User: What surface does this antibody Fv cover on its target, a pseudouridine synthase RsuA/RluA-like domain-containing protein from Trypanosomatidae?

Target: MGTGAAFSADSKIYLALCVVVEPELTRVLLKGVLRDRAEPAVQTRYRIVKFFTPARLALVECRIQQGKKHQIRRHLASVGMPIVGDVVHGGAACIRPFIRRVALHALSISFVHPKTDAKICVTAPLPDDFQQALKTLNGQK

Starting Fv: VH: QVQLVQSGAEVKKPGSSVKVSCKASGYDQDIERINWVRQAPGQGLEWMGEIYVEFDKAYYNEKFKAKATITADKSTSTAYMELSSLRSEDTAVYYCAREDYMLVRVFAYWGQGTTVTVSS VL: DIQMTQSPSSLSASVGDRVTITCRASQDIGANLNWYQQKPGKAPKLLIYYASNLGSGVPSRFSGSGSGTDFTFTISSLQPEDIATYFCQQSQDDPPTFGGGTKVEIK

Predicted starting complex, target first:
């Protein structure tokens, strides 16, 4: 990353498939900003974009500037929405058979090229395992 | 696939109110978000607010907070927007729009628009 | 609110011409910029999302580039059916905001 320059806007967009530990609280968890207690500038802006009622899962869009280690995973777990497959922050209850990893995908990452100072945006389509997970969940309505 | 069908055009007098509907089809039973966007004659587009249909929970652009009330009926997959105390500057086309669920604030689906004309 | 400034406000070009429209954000929005086409009497139609990605079914003559505050939308070879008003829109912060539009006409 280039020295002396910081991103001034949310530059990373993620999609997370989360367990909703207390579904009755979904209406108050629809969107918000989550912060580290010791470092309030470390923020994750989130919103629920889809809820899978029988499975008690939610699809959550998250935006961050620069990520600290496991930032999104920690922040979502702290509000009762641990990411599917995230045993570290959500325990074994977060494991699901339809996806064999932490269900977190970077949709868009923007940054300044450290050598050329060019602004670069890298986007990624949803991977096959994530797509199949969503297809399975939509079938359970 | 996804369709948003809006109620018909309205001609209203100043001081009255109007309620525009937006019926969604092709949606799941889960959380659906409907957005409202206005376009005054010959002008650009302005986002007015959104609603989570499942929970009848709306979020507003501060500019329209006193003018608009956004509600929903999840049993019919229909969102509503009521405009109160109508004035001539409220004359506009009002669109409902939906994001692709993976692409927040990317308005991939639009209703046909509802023209509201406020004249004395 | 993030202000979006488009230029030009209108342009005329011949069929086959390369058309370029610019959009400037009042603050850094990364790549969080979308482009829409609106034909008279019709709803907007998404063309480009995240600055450079084509929407579903959008012809390849349409393209977008840029990040940060300065963005460009290009029609590589203008067709008669491209007569419309084009809008940029930022998706970085709520409220999402639109540019003032660029009306494209055929000479």
């Amino acid at each position: 990353m280039g020295t002396g320059a910081a991103f001034s806007a949310d530059s990373k967009i993620y999609l997370a498939l989360c367990v909703v530990v207390e579904p009755e609280l979904t209406r108050v968890l629809l969107k918000g900003v989550l912060r580290d207690r010791a470092e309030p500038a470390v923020q994750t802006r989130y919103r629920i974009v889809k809820f899978f009622t029988p499975a008690r899962l939610a699809l959550v869009e998250c935006r961050i500037q620069q990520g600290k280690k496991h930032q999104i995973r920690r922040h979502l777990a702290s509000v009762g929405m641990p990411i599917v497959g995230d045993v570290v922050h959500g325990g074994a209850a977060c494991i699901r058979p339809f996806i064999r990893r932490v269900a977190l995908h970077a949709l868009s990452i923007s940054f300044v090229h450290p050598k050329t100072d060019a602004k670069i945006c890298v986007t990624a389509p949803l991977p096959d395992d994530f797509q199949q997970a969503l297809k399975t969940l939509n079938g359970q309505k | 696939q996804v369709q948003l069908v809006q109620s018909g055009a309205e001609v209203k007098k100043p001081g009255s109110s109007v309620k525009v509907s937006c019926k969604a089809s092709g949606y799941d039973q889960d959380i659906e978000r409907i957005n409202w966007v206005r376009q005054a004659p010959g002008q650009g587009l302005e986002w007015m607010g959104e609603i989570y249909v499942e929970f009848d929970k709306a979020y507003y652009n501060e500019k329209f907070k006193a003018k608009a009330t956004i509600t929903a009926d999840k049993s019919t997959s229909t969102a509503y927007m009521e405009l109160s105390s109508l004035r001539s500057e409220d004359t506009a086309v009002y669109y409902c729009a939906r994001e692709d669920y993976m692409l927040v604030r990317v308005f991939a689906y639009w209703g046909q628009g509802t023209t509201v004309t406020v004249s004395s | 609110d993030i202000q979006m400034t488009q230029s030009p406000s209108s342009l005329s070009a011949s069929v086959g011409d390369r058309v370029t429209i610019t959009c400037r954000a009042s603050q850094d929005i990364g790549a969080n910029l979308n482009w829409y086409q609106q034909k008279p009497g019709k709803a907007p139609k998404l063309l480009i999302y995240y600055a450079s990605n084509l929407g579903s079914g959008v012809p390849s003559r349409f393209s977008g580039s840029g990040s940060g505050t300065d963005f460009t939308f290009t029609i590589s070879s203008l067709q008669p059916e491209d007569i419309a008003t084009y809008f940029c829109q930022q998706s970085q912060d709520d409220p999402p905001t639109f540019g003032g539009g660029t009306k494209v006409e055929i000479k």

Reply: It covers mostly strands, with neighboring loops and a helix. The heavy chain (HC) lies over a basic stretch of the target, including K31, R47 and K50, and over hydrophobic L30, F51 and L59. The light chain (LC) reaches target R63, C121 and T123. Numbering runs sequentially along each chain. All complexes here are modeled, and every binding outcome is a prediction drawn from them.

Each candidate is compared with the template, the best design so far.

User: What does the swap HC Y59N do? This CDR-H2 tyrosine rests against target K31.

Reply: It is predicted to weaken binding greatly. The asparagine makes no lasting contact, and HC E50 loses its salt bridge to K31. The ring probably supports the lysine's long side chain in a way a short amide cannot.

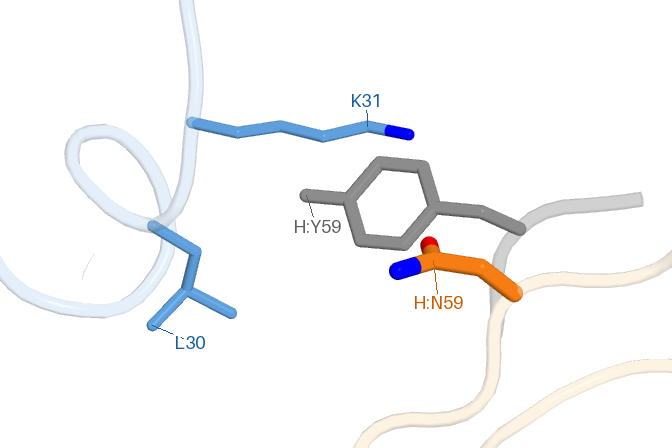
HC Y59N is shown by target L30 and K31, with the old side chain gray, the new one orange and target residues blue. These views use one predicted model apiece and draw its polar contacts as dashes; a bond that most other predictions lack is treated as absent in the text.

User: And LC N53L, in CDR-L2, where the asparagine only grazes target T123?

Reply: Predicted binding weakens sharply. Leucine finds no steady partner, while distant contacts rearrange: HC E32 replaces HC I31 against target F51, and HC M102 and V104 leave target L15 and R47. These shifts do not clearly explain so large a loss.

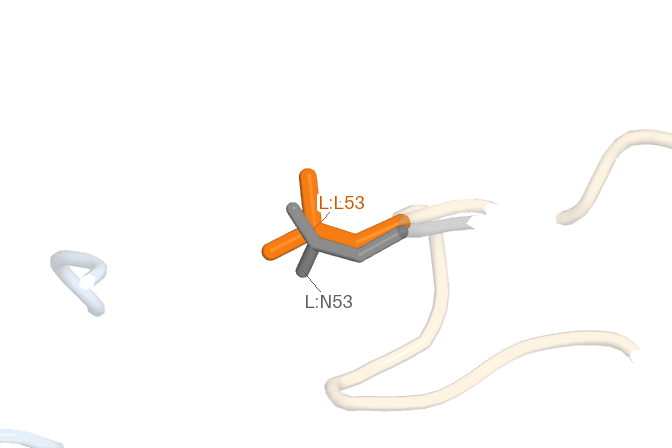
LC N53L is shown with the old binder laid onto the new pose and no target residue near enough to draw.

User: HC R33 in CDR-H1 sits near target R47, another positive charge. What about HC R33P?

Reply: That is predicted to weaken binding severely, and the complex cannot be modeled with confidence. Proline removes the like charge, but it also removes a backbone NH and restricts the chain, which may distort the loop.

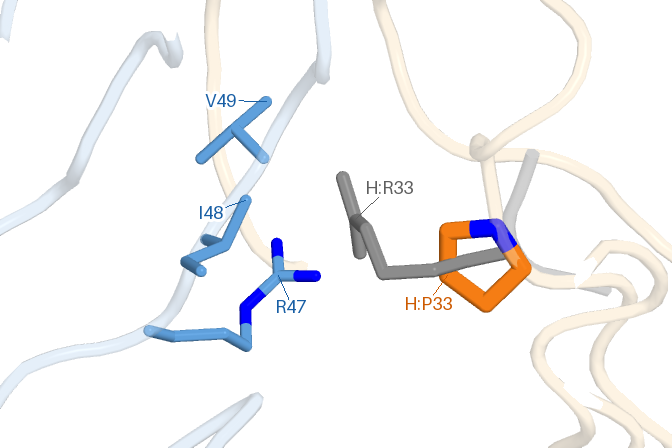
HC R33P is shown with target R47, I48 and V49.

User: How does LC S91G fare? The CDR-L3 serine hydrogen-bonds to target R63 through its backbone.

Reply: This swap is predicted to strengthen binding, and the candidate becomes the template. Glycine keeps the bond, which needs no side chain. HC E32 settles against target K50 and F51, and HC R33 bonds to the backbone of target V49, while the HC I31 contact with F51, the HC M102 contact with L15 and the HC E50 bridge to K31 go. Extra room or flexibility may help the loops settle, though similar shifts accompany LC N53L, so they cannot be the whole explanation.

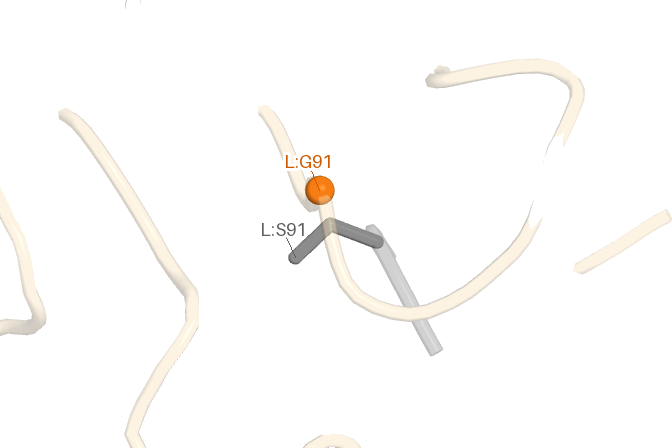
LC S91G is shown with no target residue close enough to draw.

User: HC F55 in CDR-H2 nestles among target T26, R27, L30 and F51. What happens with HC F55Y?

Reply: Binding is predicted to weaken. Tyrosine still lies against R27, L30 and F51, and it hydrogen-bonds to T26. Here the new bond may not repay the cost of taking the hydroxyl out of water.

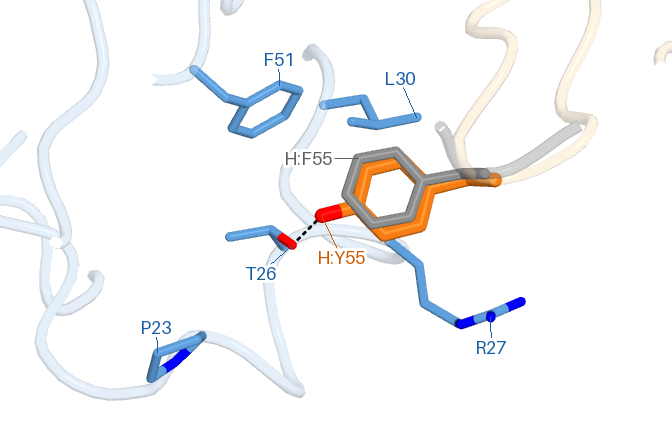
HC F55Y is shown with target P23, T26, R27, L30 and F51.

User: HC R105 in CDR-H3 lies against target R47 despite their matching charges. What does HC R105Q give?

Reply: A large weakening of predicted binding. Glutamine only brushes target R47 and R63. HC E50 regains its bridge to K31, but HC M102 comes away from target Q131 and K135, and HC E32 from F51. Arginine's length and flat end may help position CDR-H3, outweighing any repulsion.

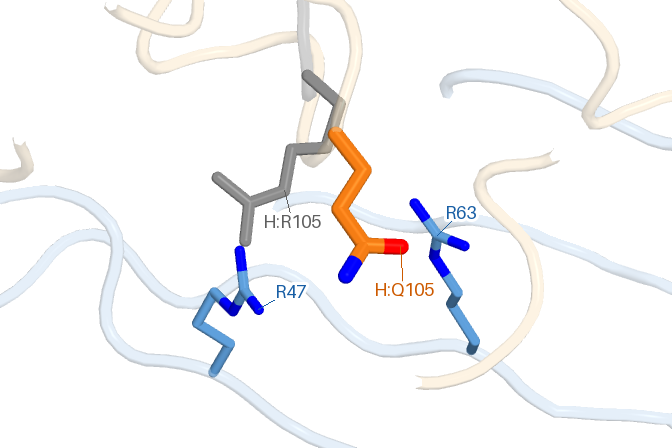
HC R105Q is shown with target R47 and R63.

User: And HC R105D, which puts the opposite charge in that spot beside target R47?

Reply: It too is predicted to weaken binding greatly, with no reliable placement on the target. Since both the neutral and the acidic replacement lose, arginine's shape and reach probably matter more than simple charge matching.

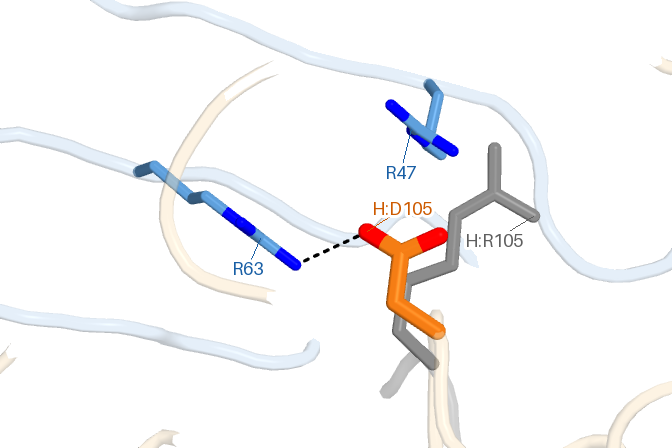
HC R105D is shown with target R47 and R63.

User: What about HC E50P/E99D/Y101G? Both glutamates form salt bridges with target R47, and Y101 in CDR-H3 touches target K50, L59 and L134.

Reply: Predicted binding is far weaker, and no dependable pose emerges. The candidate removes one acid, shortens another and deletes a broad ring. Any of these could be costly, and their effects cannot be separated.

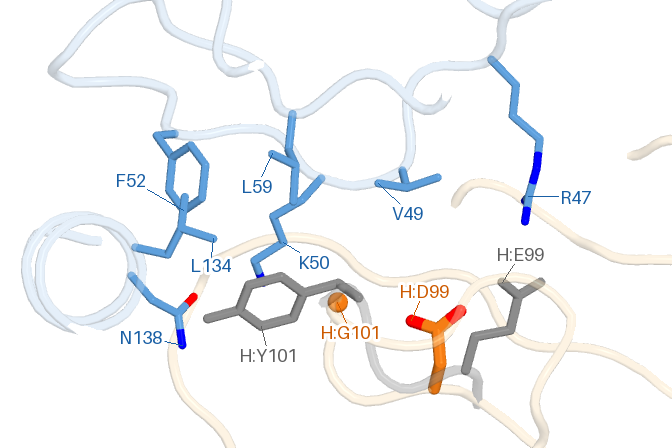
HC Y101G and E99D are shown on the template's pose, near target R47, K50, L59 and L134.

User: Take HC F55M with LC D28F/Y50F. HC F55 touches target T26, R27, L30 and F51. LC D28 meets target F7, bonds to the S8 backbone and pairs with K119, while LC Y50 rests on target T123.

Reply: Together they are predicted to weaken binding. The methionine keeps only F51, LC F28 lies against S11 with no salt bridge, and LC F50 just skims I13 and T123. Lost packing and lost charge pairing are both plausible causes, but no swap is isolated.

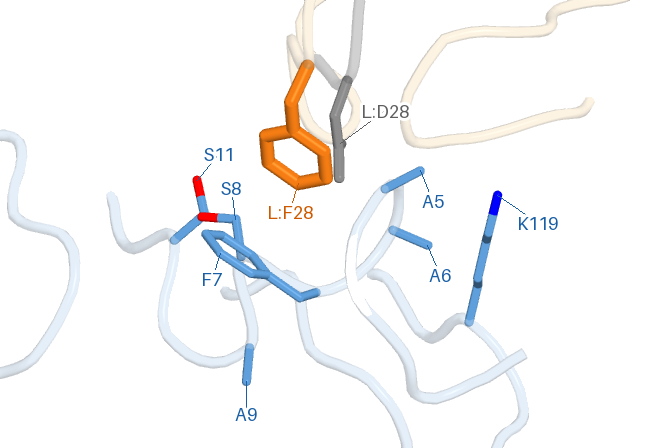
LC D28F is shown with target residues including F7, S8, S11 and K119.

User: How about HC Y52V/Y101W with LC Q92H? HC Y52 contacts target L30 and bonds to the I48 backbone, and HC Y101 touches K50, L59 and L134. LC Q92 bonds to target S11 and, through its backbone, to R63.

Reply: The combination is predicted to weaken binding drastically, leaving the pose uncertain. Valine cannot make tyrosine's side-chain hydrogen bond, tryptophan may crowd its site, and histidine has a different reach from glutamine. Which matters most is unresolved.

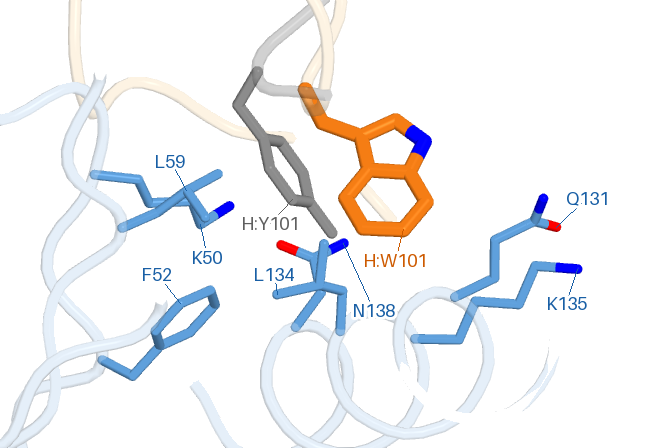
HC Y101W is shown with target residues including K50, L59, L134 and N138.

User: LC N32 in CDR-L1 makes slight contact with target I13 and R63. What is the prediction for LC N32R?

Reply: Much weaker binding, with no trustworthy model of the complex. A long, positive side chain may find too little room and repel R63, even where the original residue touches little.

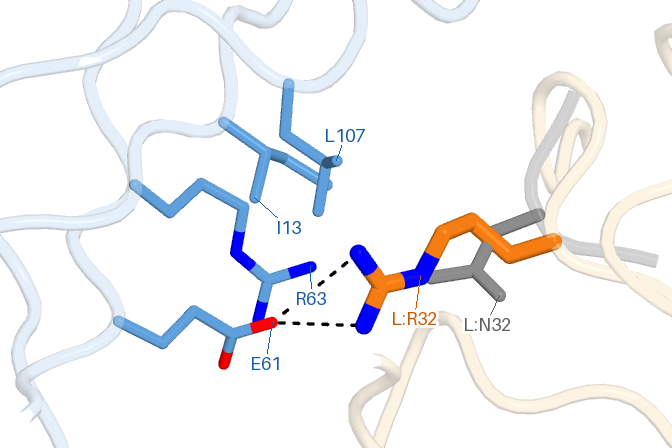
LC N32R is shown with target I13, E61, R63 and L107.

User: And LC Y50K, replacing the CDR-L2 ring that rests on target T123?

Reply: The swap is predicted to weaken binding. Lysine holds no steady contact. LC N32 gains a hydrogen bond to target S108, but HC Y101, HC M102 and LC A31 lose target L134, Q131 and C121, respectively. A flat ring probably seats this edge better than a flexible, charged chain.

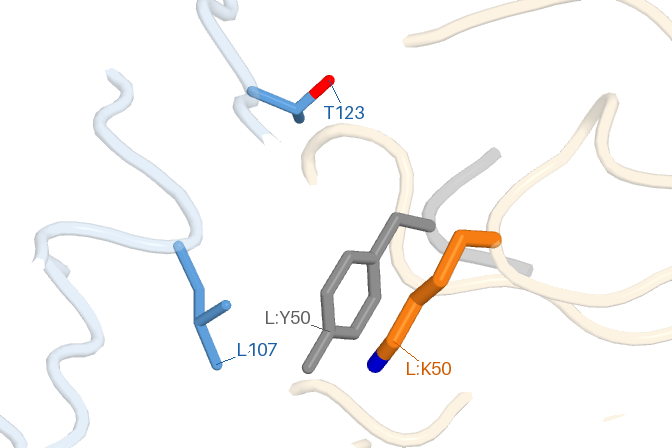
LC Y50K is shown with target L107 and T123.

User: What of HC L103N with LC Y50F/D94N? HC L103 grazes target L107, LC Y50 lies on T123, and LC D94 forms a salt bridge with K31.

Reply: Predicted binding weakens greatly, and the Fv has no well-defined position. Neutralizing LC D94 gives up a charge pair, while the other swaps make CDR-H3 more polar and remove a hydroxyl. The blame cannot be assigned to any one.

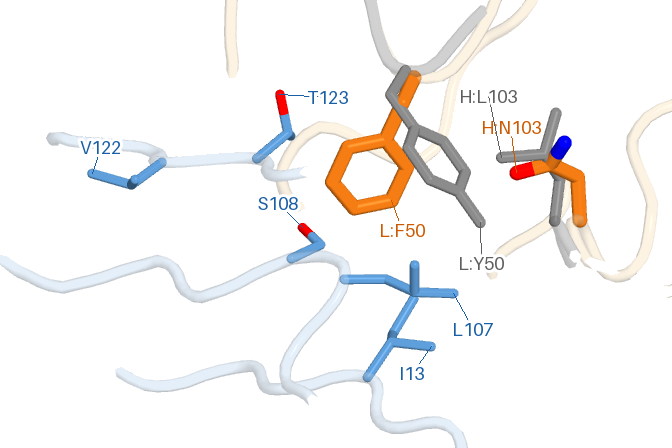
LC Y50F and HC L103N are shown on the template's pose, near target I13, L107, S108 and T123.

User: What about HC F55Y/V104P with LC P96W? HC F55 sits among target T26, R27, L30 and F51, HC V104 touches target E61, and LC P96 has no lasting target contact.

Reply: These swaps are predicted to strengthen binding, so all three enter the template. HC Y55 keeps the phenylalanine's partners, HC P104 fits against target L15, E61 and L107, and LC W96 stays clear of the target. HC R105 now forms a salt bridge with E61 and HC E50 regains K31, although LC G91 loses its bond to R63 and LC A31 leaves C121.

Proline may hold CDR-H3 in a suitable shape, and tryptophan may support the loops from within the Fv. Because F55Y alone weakens predicted binding, the gain probably depends on one or both of the other swaps.

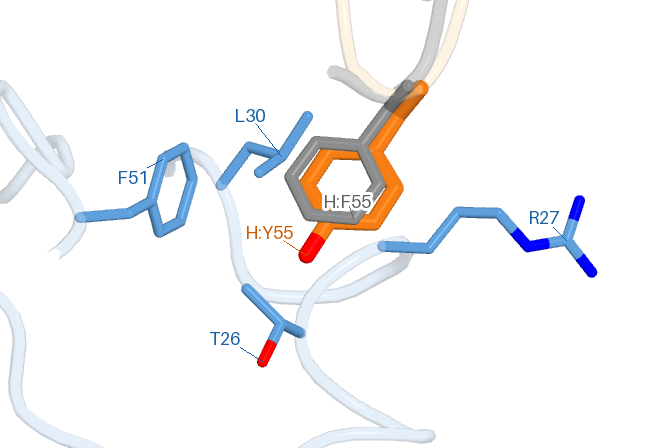
HC F55Y is shown with target T26, R27, L30 and F51.

User: On this template, LC N53 still just grazes target T123. What does LC N53L do here?

Reply: It is predicted to weaken binding, though less severely than before. Leucine only brushes target T123 and P125. LC A31 regains C121, but HC E32 and Y52 lose target F51, and HC Y55 loses T26. In both settings leucine finds little to bury itself against, which may favor a polar residue.

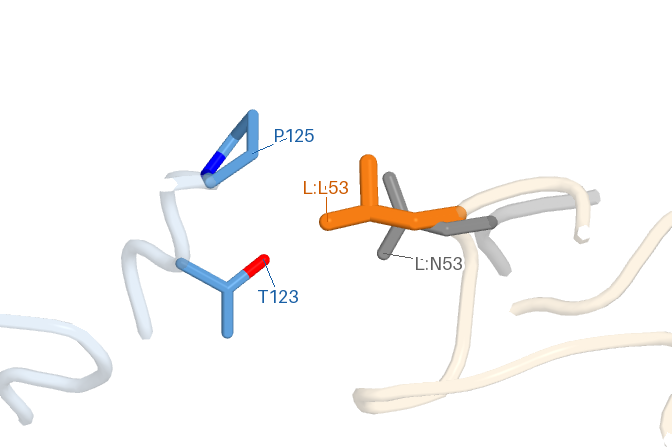
LC N53L is shown with target T123 and P125.

User: And HC Y55I, where the tyrosine spans target T26, R27, L30 and F51?

Reply: Weaker binding is predicted. Isoleucine retains R27 and L30 but misses T26 and F51, and HC Y52 also loses F51. A shorter, branched side chain seems unable to span the patch as a ring does.

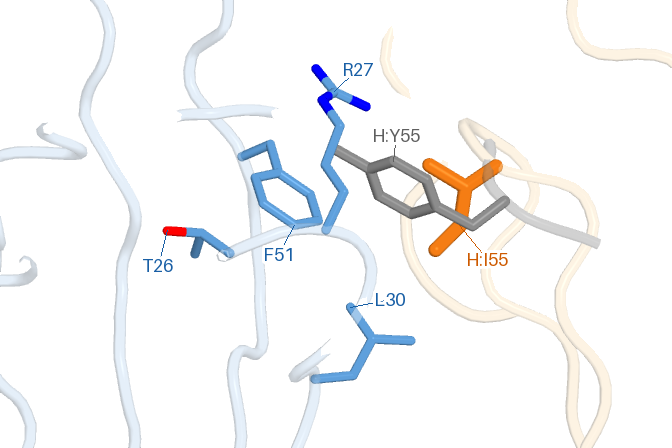
HC Y55I is shown with target T26, R27, L30 and F51.

User: Which design comes out best overall?

Reply: The one carrying HC F55Y/V104P and LC S91G/P96W. It has a confidently modeled interface and is predicted to bind more strongly than the starting Fv.

Final Fv: VH: QVQLVQSGAEVKKPGSSVKVSCKASGYDQDIERINWVRQAPGQGLEWMGEIYVEYDKAYYNEKFKAKATITADKSTSTAYMELSSLRSEDTAVYYCAREDYMLPRVFAYWGQGTTVTVSS VL: DIQMTQSPSSLSASVGDRVTITCRASQDIGANLNWYQQKPGKAPKLLIYYASNLGSGVPSRFSGSGSGTDFTFTISSLQPEDIATYFCQQGQDDPWTFGGGTKVEIK

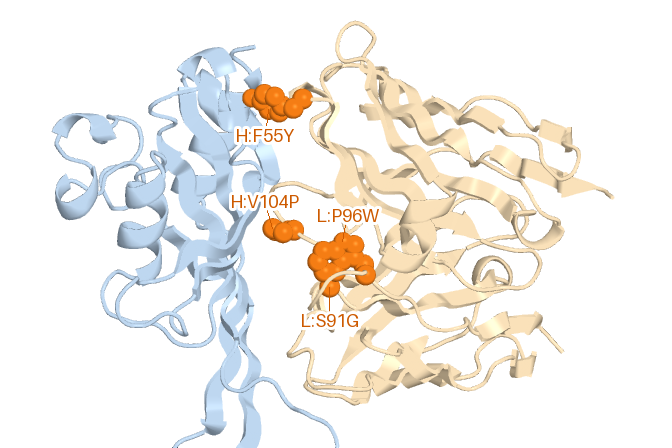
The whole final complex shows the target in pale blue and the binder in pale orange, with side chains that differ from the start as orange spheres.

User: So what does this target want from a binder?

Reply: The predictions favor aromatic rings at HC 55, across target T26, R27, L30 and F51, at HC 59 against K31, and at LC 50 against T123. Tyrosine at HC 55 has no demonstrated advantage over phenylalanine. HC Y52 and Y101 also carry the modeled interface, as do the acids HC E32, HC E50, HC E99 and LC D28, which pair with target K50, K31, R47 and K119. Support for these is less direct, since they are changed only in combinations or not at all.

In CDR-H3, the predictions favor arginine at HC 105, within reach of target E61, with HC M102 against the helix bearing target L134. They also favor glycine at LC 91, and HC P104 with LC W96 as part of a set.

They disfavor shrinking the contact rings, proline at HC 33, arginine at LC 32 and leucine at LC 53. They also argue against replacing a positive residue merely because another lies nearby.